The target is SlyA, a bacterial transcription regulator of the MarR family. The site is a mostly helical surface, with exposed nonpolar patches bordered by charged side chains.

Target sequence: MNTLLADEGISYRQMQVLAWLAMEGDQSQADLSRCMGVEPPTVVSVIDRMERDGLIERKACPDDRRKRIISPTERALPVWERIIGCAKRINQRATKGLTKSEIATLRSLLERVHTNLEGD

The starting design is a minibinder of 68 residues: PPSRSSLVSALLLALLFFEEVEERTSDPEVIRRAKGAALSAFFAALEGGPEAEEIVRRAFRYLKRELA

Predicted complex (target, then binder):
Amino acid sequence: MNTLLADEGISYRQMQVLAWLAMEGDQSQADLSRCMGVEPPTVVSVIDRMERDGLIERKACPDDRRKRIISPTERALPVWERIIGCAKRINQRATKGLTKSEIATLRSLLERVHTNLEGD
Amino acid sequence: PPSRSSLVSALLLALLFFEEVEERTSDPEVIRRAKGAALSAFFAALEGGPEAEEIVRRAFRYLKRELA
């Protein structure tokens, strides 16, 4: 994964941050660490790099001035679009030759398989 | 470490959810959040780690609800 996007200047962990922020909205560094399953010092390093590159900003939390809220900037939008494009390319290869109906059936069947594998 | 079989199925399922987002809704906010959810599940499953299965479960719950 990092190799696929290395030429794009986006690291794997930076992609994880952007995807999580797209899903959940603005988050603290502590919440990002917990939700990403990554040690706090690692998250701090990734966030520092993204801030230097102008992709995210740190804001003071209104309820707790010691807490910092991570938010994407407008510069993150073209980066996000490149991530989306990469995902589309992977999907096009994976589903080549399948109809929309076949894809929906496959997703439904795979949901059942995944549920079986999730358990204890 | 998480089950490799469960994470492999999560990778594939995340890609299929991602493929269907724009077929199931035209609401820009739902599209953004759903694409975020699908990619979050994909990256969590790819990375593994102690929180991967919980992240995947949370993301797929959102996707199933919003794209049903």

All structures and outcomes here are computed, and none is measured. Each step applies one or more substitutions to the baseline, the best design so far.

The first step is p.Phe42Glu, in binder helix 2, where the phenylalanine rests against target Met1. The substitution is likely a setback. Glu42 finds no stable partner, and binder Ser9 loses its hydrogen bond to target His114. Giving up a nonpolar contact without a replacement may account for the cost in this background.

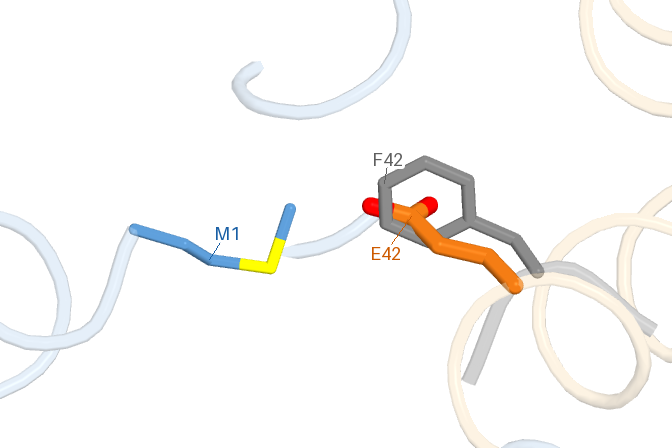
The site of p.Phe42Glu with target Met1; in close-ups the old side chain is gray, the new one orange and target residues blue. In every panel, a dashed line is a polar contact in that particular model; a bond that most other predictions lack is treated as absent in the text.

Next, p.Leu39Asp changes the helix 2 leucine that lies against target Trp80. Predicted binding falls far below the baseline. The model cannot place the variant with confidence, so there are no new contacts to read. A short, charged carboxylate is probably a poor substitute for leucine beside an indole ring.

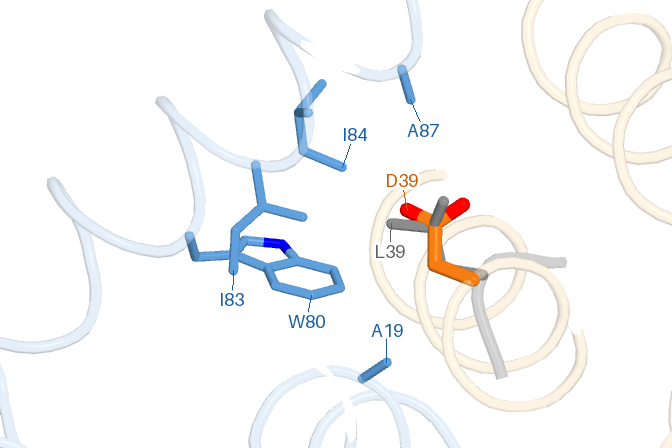
The site of p.Leu39Asp, drawn in the baseline pose, with target Ala19, Trp80, Ile83, Ile84 and Ala87.

The step p.Phe17Tyr/p.Ser40Asn/p.Glu51His touches all three binder helices. Phe17 lies against target Arg107 and Glu111, Ser40 hydrogen-bonds to the backbone of target Ala19 and Trp20, and Glu51 meets target Gly37. The combination is likely beneficial for binding and becomes the baseline. Tyr17 keeps the ring contacts and adds a hydrogen bond to Glu111, Asn40 packs against Ala19 and Trp20 without the backbone bonds, and His51 stays by Gly37. The new hydroxyl is a plausible contributor, but none of the substitutions is tested alone.

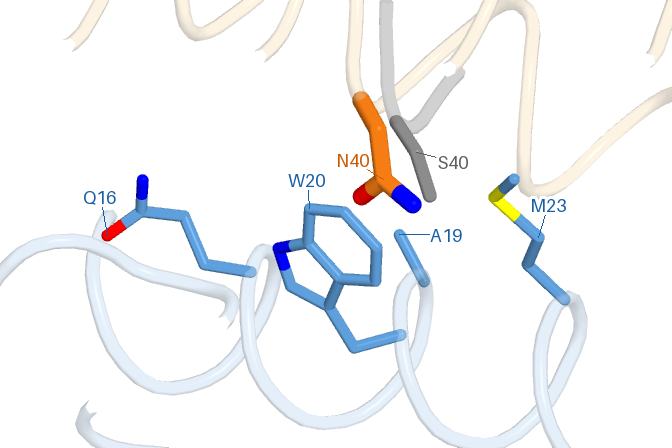
The site of p.Ser40Asn with target Gln16, Ala19, Trp20 and Met23.

In p.Ser6Arg/p.Ala10Asn/p.Phe43Glu, binder Ser6 starts with a backbone hydrogen bond to target His114 and contacts with Leu117 and Glu118, while Ala10 only grazes His114. Binder Phe43 covers target Tyr12, Met15 and Gln16, and its backbone bonds to Tyr12. The prediction is a large setback. No reliable binding arrangement emerges. Replacing a well-packed ring with a charge at position 43 is a reasonable suspect, though the helix 1 substitutions could share the blame.

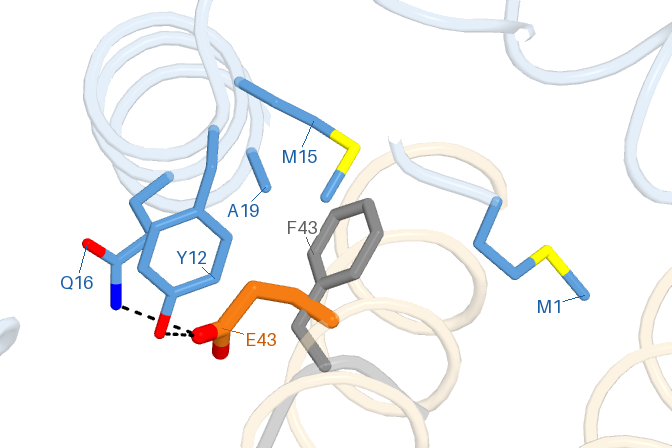
The site of p.Phe43Glu with target Met1, Tyr12, Met15, Gln16 and Ala19.

The substitution p.Glu47Pro replaces a helix 2 glutamate that hydrogen-bonds to target Tyr12, packs against it and forms a salt bridge with Arg13. Taken on its own, it appears to strongly disfavor binding in the model. Pro47 retains only the Tyr12 packing, and distant contacts with target Ile90, Lys100 and Arg107 drop out. Proline lacks a backbone NH, so it may distort the helix and shift the binder.

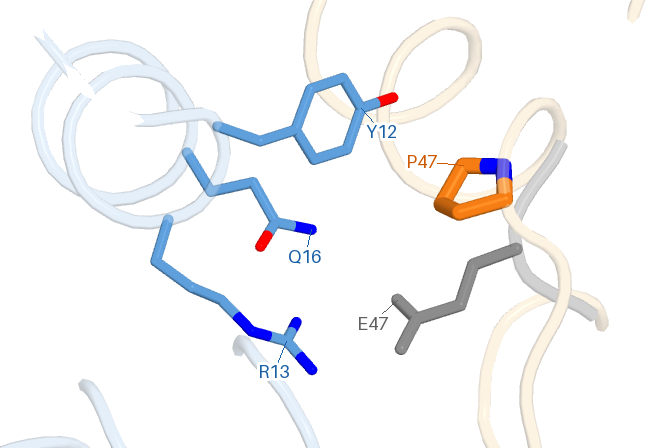
The site of p.Glu47Pro with target Tyr12, Arg13 and Gln16.

Next comes p.Glu20Trp/p.Phe60His. Binder Glu20, in helix 1, touches target Ile103 and pairs with Arg107, while Phe60, in helix 3, leans on His114. The pair is likely a wash, and the baseline stays. The new tryptophan packs against Arg107 without a salt bridge, and His60 still meets His114. An indole can sit favorably against arginine, which may make up for the missing charge pair.

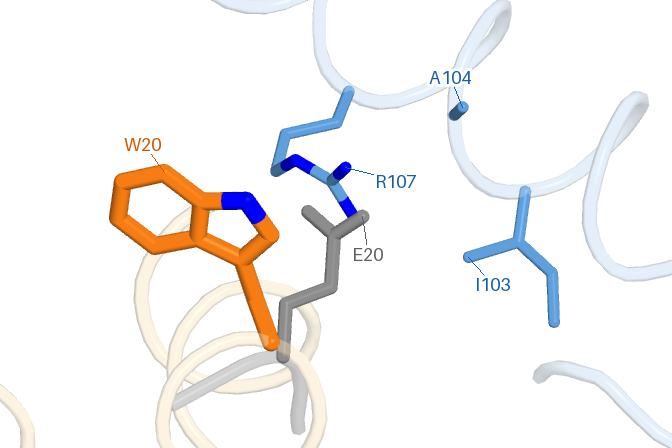
The site of p.Glu20Trp with target Ile103, Ala104 and Arg107.

With p.Leu39Arg, the binder leucine facing target Trp80 becomes a long, positive residue. Computed binding is sharply down from the baseline. The complex has no dependable pose. Since both charges fare badly here, the likely need is for a nonpolar side chain that fits the space by Trp80.

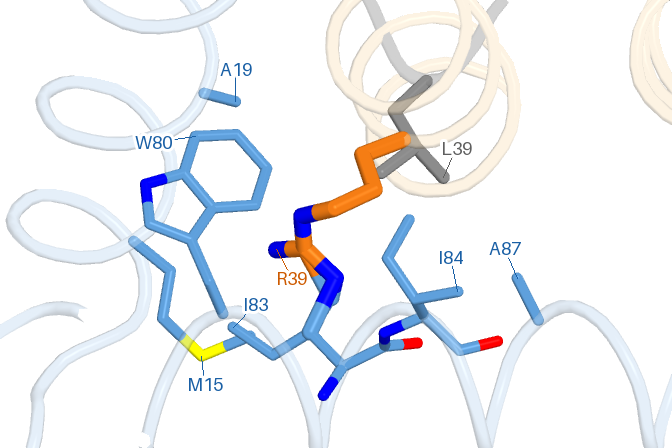
The site of p.Leu39Arg with target Met15, Ala19, Trp80, Ile83, Ile84 and Ala87.

The step p.Ser9Leu/p.Phe43Tyr changes the binder serine that hydrogen-bonds to target His114 and the ring covering target Tyr12, Met15 and Gln16. It is predicted to be detrimental to binding. Leu9 reaches target Val113, His114 and Leu117 but gives up the hydrogen bond, and binder Ser5 and Ser6 come away from Leu117. Tyr43 gains target Met1 while losing Gln16 and the backbone bond to Tyr12. Added bulk at either position may displace existing contacts.

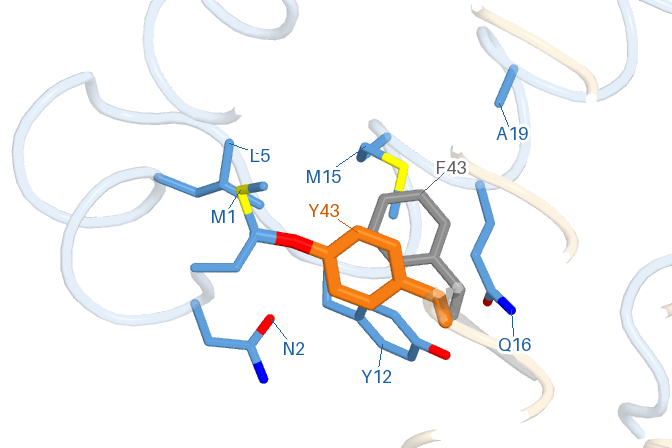
The site of p.Phe43Tyr with target Met1, Tyr12, Met15, Gln16 and Ala19.

In p.Glu19Leu/p.Phe42Tyr, binder Glu19 of helix 1 begins against target Asn91, and Phe42 against Met1. Overall, this is a neutral change in the model, and it is not kept. Leu19 contacts Asn91 and Thr95, Tyr42 only brushes Met1 and Ile90, and binder Leu15 loses its backbone bond to Asn91. Small gains and losses may cancel.

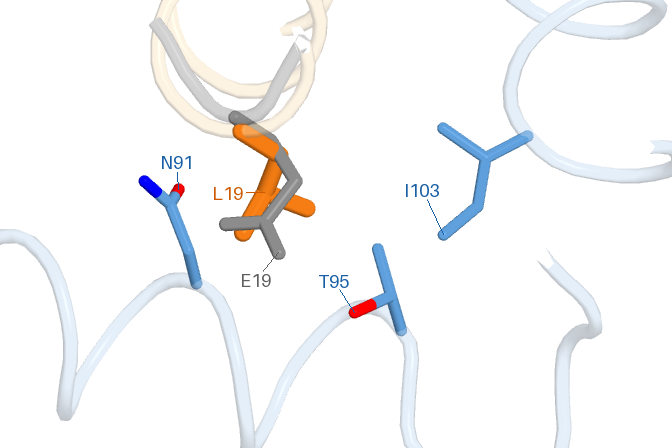
The site of p.Glu19Leu with target Asn91, Thr95 and Ile103.

The substitution p.Glu47Gln removes the charge from the binder residue that bonds to target Tyr12 and Arg13. By itself, it appears binding-neutral in the prediction, so Glu47 stays. Gln47 packs against Tyr12 with neither the hydrogen bond nor the salt bridge. Proline loses those same interactions, so its large penalty more likely comes from its backbone constraints.

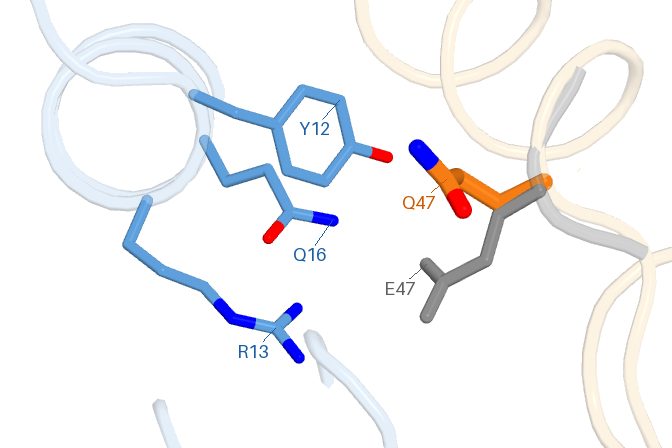
The site of p.Glu47Gln with target Tyr12, Arg13 and Gln16.

Next, p.Leu39Arg/p.Phe43Trp/p.His51Ser alters the binder's contacts with target Trp80, the Tyr12 patch and Gly37, respectively. The combination is likely a major setback. The model settles on no convincing complex. Arg39 alone already has this effect, so little can be learned about Trp43 or Ser51.

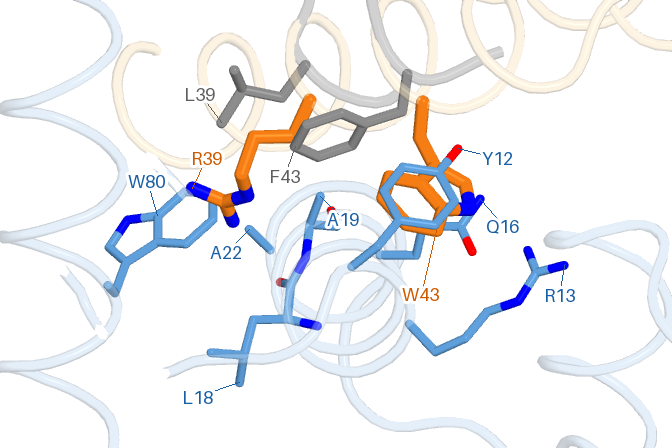
The sites of p.Phe43Trp and p.Leu39Arg, drawn in the baseline pose, with target Tyr12, Gln16, Ala19 and Trp80.

The single substitution p.Phe60His changes the helix 3 ring beside target His114. Predicted binding is down from the baseline. His60 still touches His114, so the contacts do not explain the drop, although a smaller, more polar ring may pack less well. The earlier neutral pairing suggests that p.Glu20Trp offsets this cost.

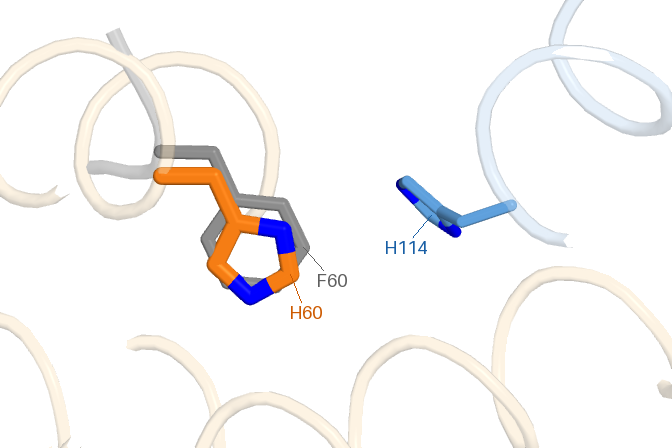
The site of p.Phe60His with target His114.

In p.Phe18Met/p.Gly36Glu/p.Leu39His, binder Phe18 of helix 1 starts against target Ile84 and Ala87. Gly36 of helix 2 lightly touches target Ala19, Ala22, Met23 and Trp80, and Leu39 packs against Trp80. The step is expected to be highly detrimental to binding. The binder's placement becomes uncertain. Another polar residue at 39 fits the earlier pattern, but a glutamate crowding the glycine's space or the loss of the Phe18 ring could also be responsible.

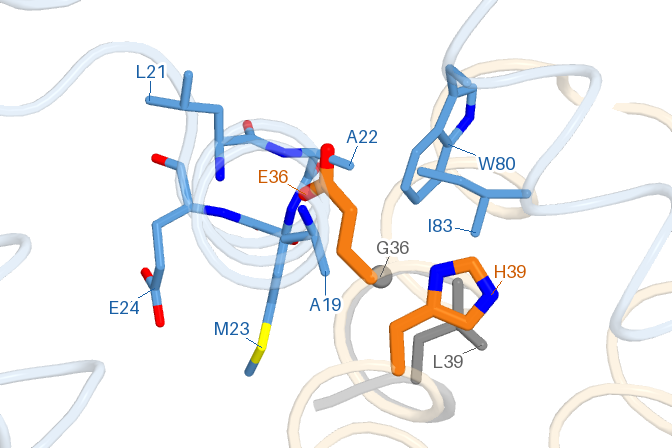
The sites of p.Leu39His and p.Gly36Glu, drawn in the baseline pose, with target Ala19, Ala22, Met23 and Trp80.

The substitution p.Pro2Arg falls in the binder's N-terminal loop, where the proline has no lasting contact with the target. The computed result is a neutral change, and the baseline stands. Arg2 finds no lasting partner either, probably because this position lies outside the interface.

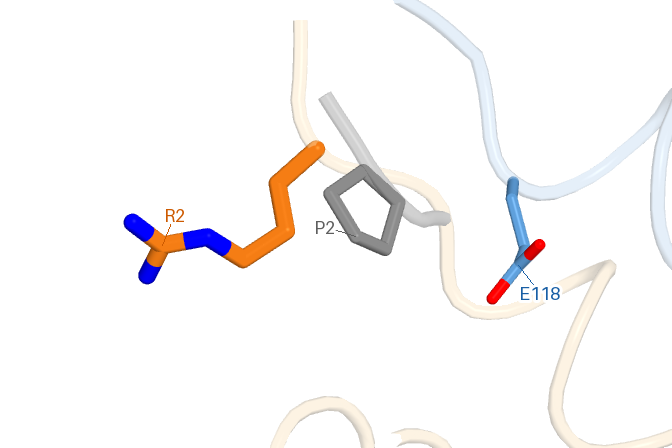
The site of p.Pro2Arg with target Glu118.

Near the start of binder helix 1, p.Ser6Pro replaces the serine that touches target Leu117 and Glu118 and bonds to His114 through its backbone. Taken alone, it appears neutral for predicted binding and is not carried forward. Pro6 preserves all of these interactions. Proline is often tolerated in a helix's first turn, which may explain the contrast with position 47.

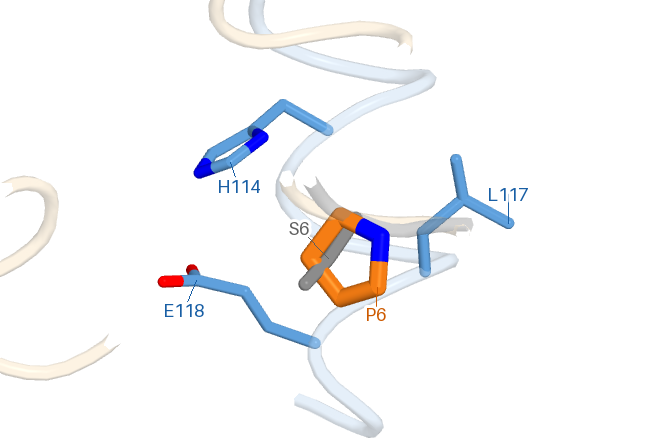
The site of p.Ser6Pro with target His114, Leu117 and Glu118.

Both substitutions in p.Lys35Tyr/p.Phe42Glu lie in binder helix 2. Lys35 packs against target Ile84 with its charge close to that of target Lys88, and Phe42 touches Met1. The pair is likely a large improvement and becomes the baseline. Tyr35 packs against both Ile84 and Lys88, Glu42 just reaches target Asn91, and binder Glu22 gains a salt bridge to Lys88. Relieving the repulsion while covering Ile84 with a ring is a plausible explanation. Glu42 alone scores as a setback on the starting design, which points toward Tyr35, but the tyrosine is never isolated and the two may act together.

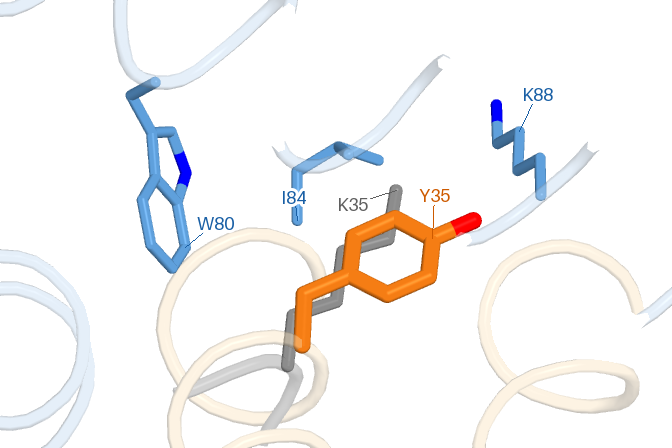
The site of p.Lys35Tyr with target Trp80, Ile84 and Lys88.

The substitution p.Tyr62Thr shortens a helix 3 residue that packs against target Met23 and hydrogen-bonds to its backbone. Predicted binding is up, and this variant becomes the baseline. Thr62 keeps the packing and loses the hydrogen bond. The contacts do not account for the gain, though a smaller side chain might fit more easily.

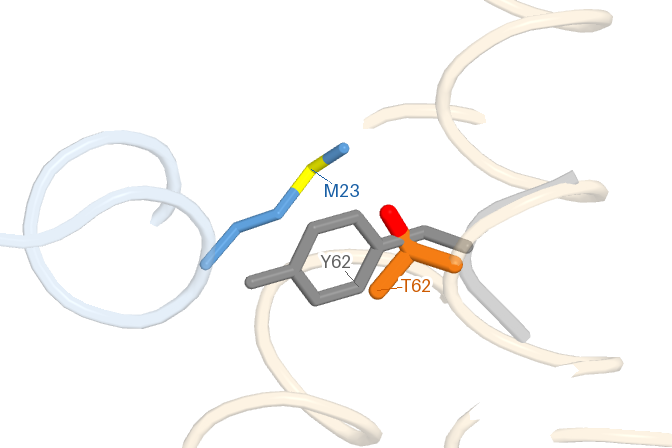
The site of p.Tyr62Thr with target Met23.

The best design overall carries p.Phe17Tyr/p.Lys35Tyr/p.Ser40Asn/p.Phe42Glu/p.Glu51His/p.Tyr62Thr. It is predicted to bind far better than the start, with a confidently modelled interface.

Final sequence: PPSRSSLVSALLLALLYFEEVEERTSDPEVIRRAYGAALNAEFAALEGGPHAEEIVRRAFRTLKRELA

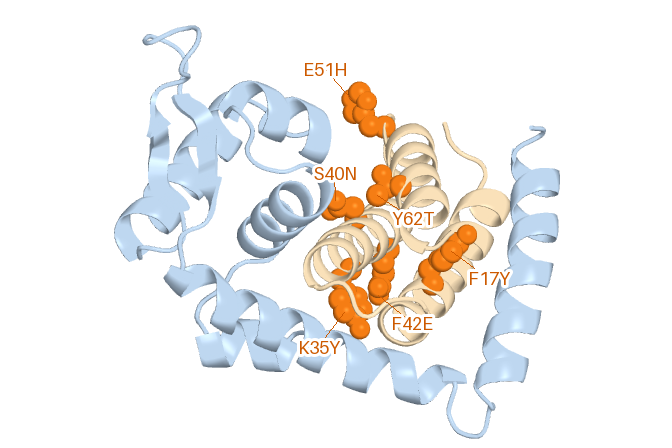
The whole final complex, with the target pale blue, the binder pale orange and side chains that differ from the start as orange spheres.

For this target, the predictions favor a nonpolar binder core with compatible polar groups around it. The clearest preference is Leu39 against target Trp80. Phe43 over target Tyr12, Met15 and Gln16, Phe18 against Ile84 and Ala87, and Phe60 beside His114 are worth keeping, though only Phe60 is tested alone. Binder Leu13 and Leu16 cover target Leu110 and its neighbors but are never varied. Around the core, the favored design has a tyrosine at 35 by target Ile84, Glu22 paired with target Lys88, Tyr17 bonded to Glu111, a small Ser9 at His114, Asn40 against Trp20 and a compact Thr62 at Met23. Binder positions 2 and 6 accept some change, and the charge at 47 appears dispensable. The predictions argue against charged or polar residues at 39, proline at 47 and, more tentatively, a positive charge facing target Lys88.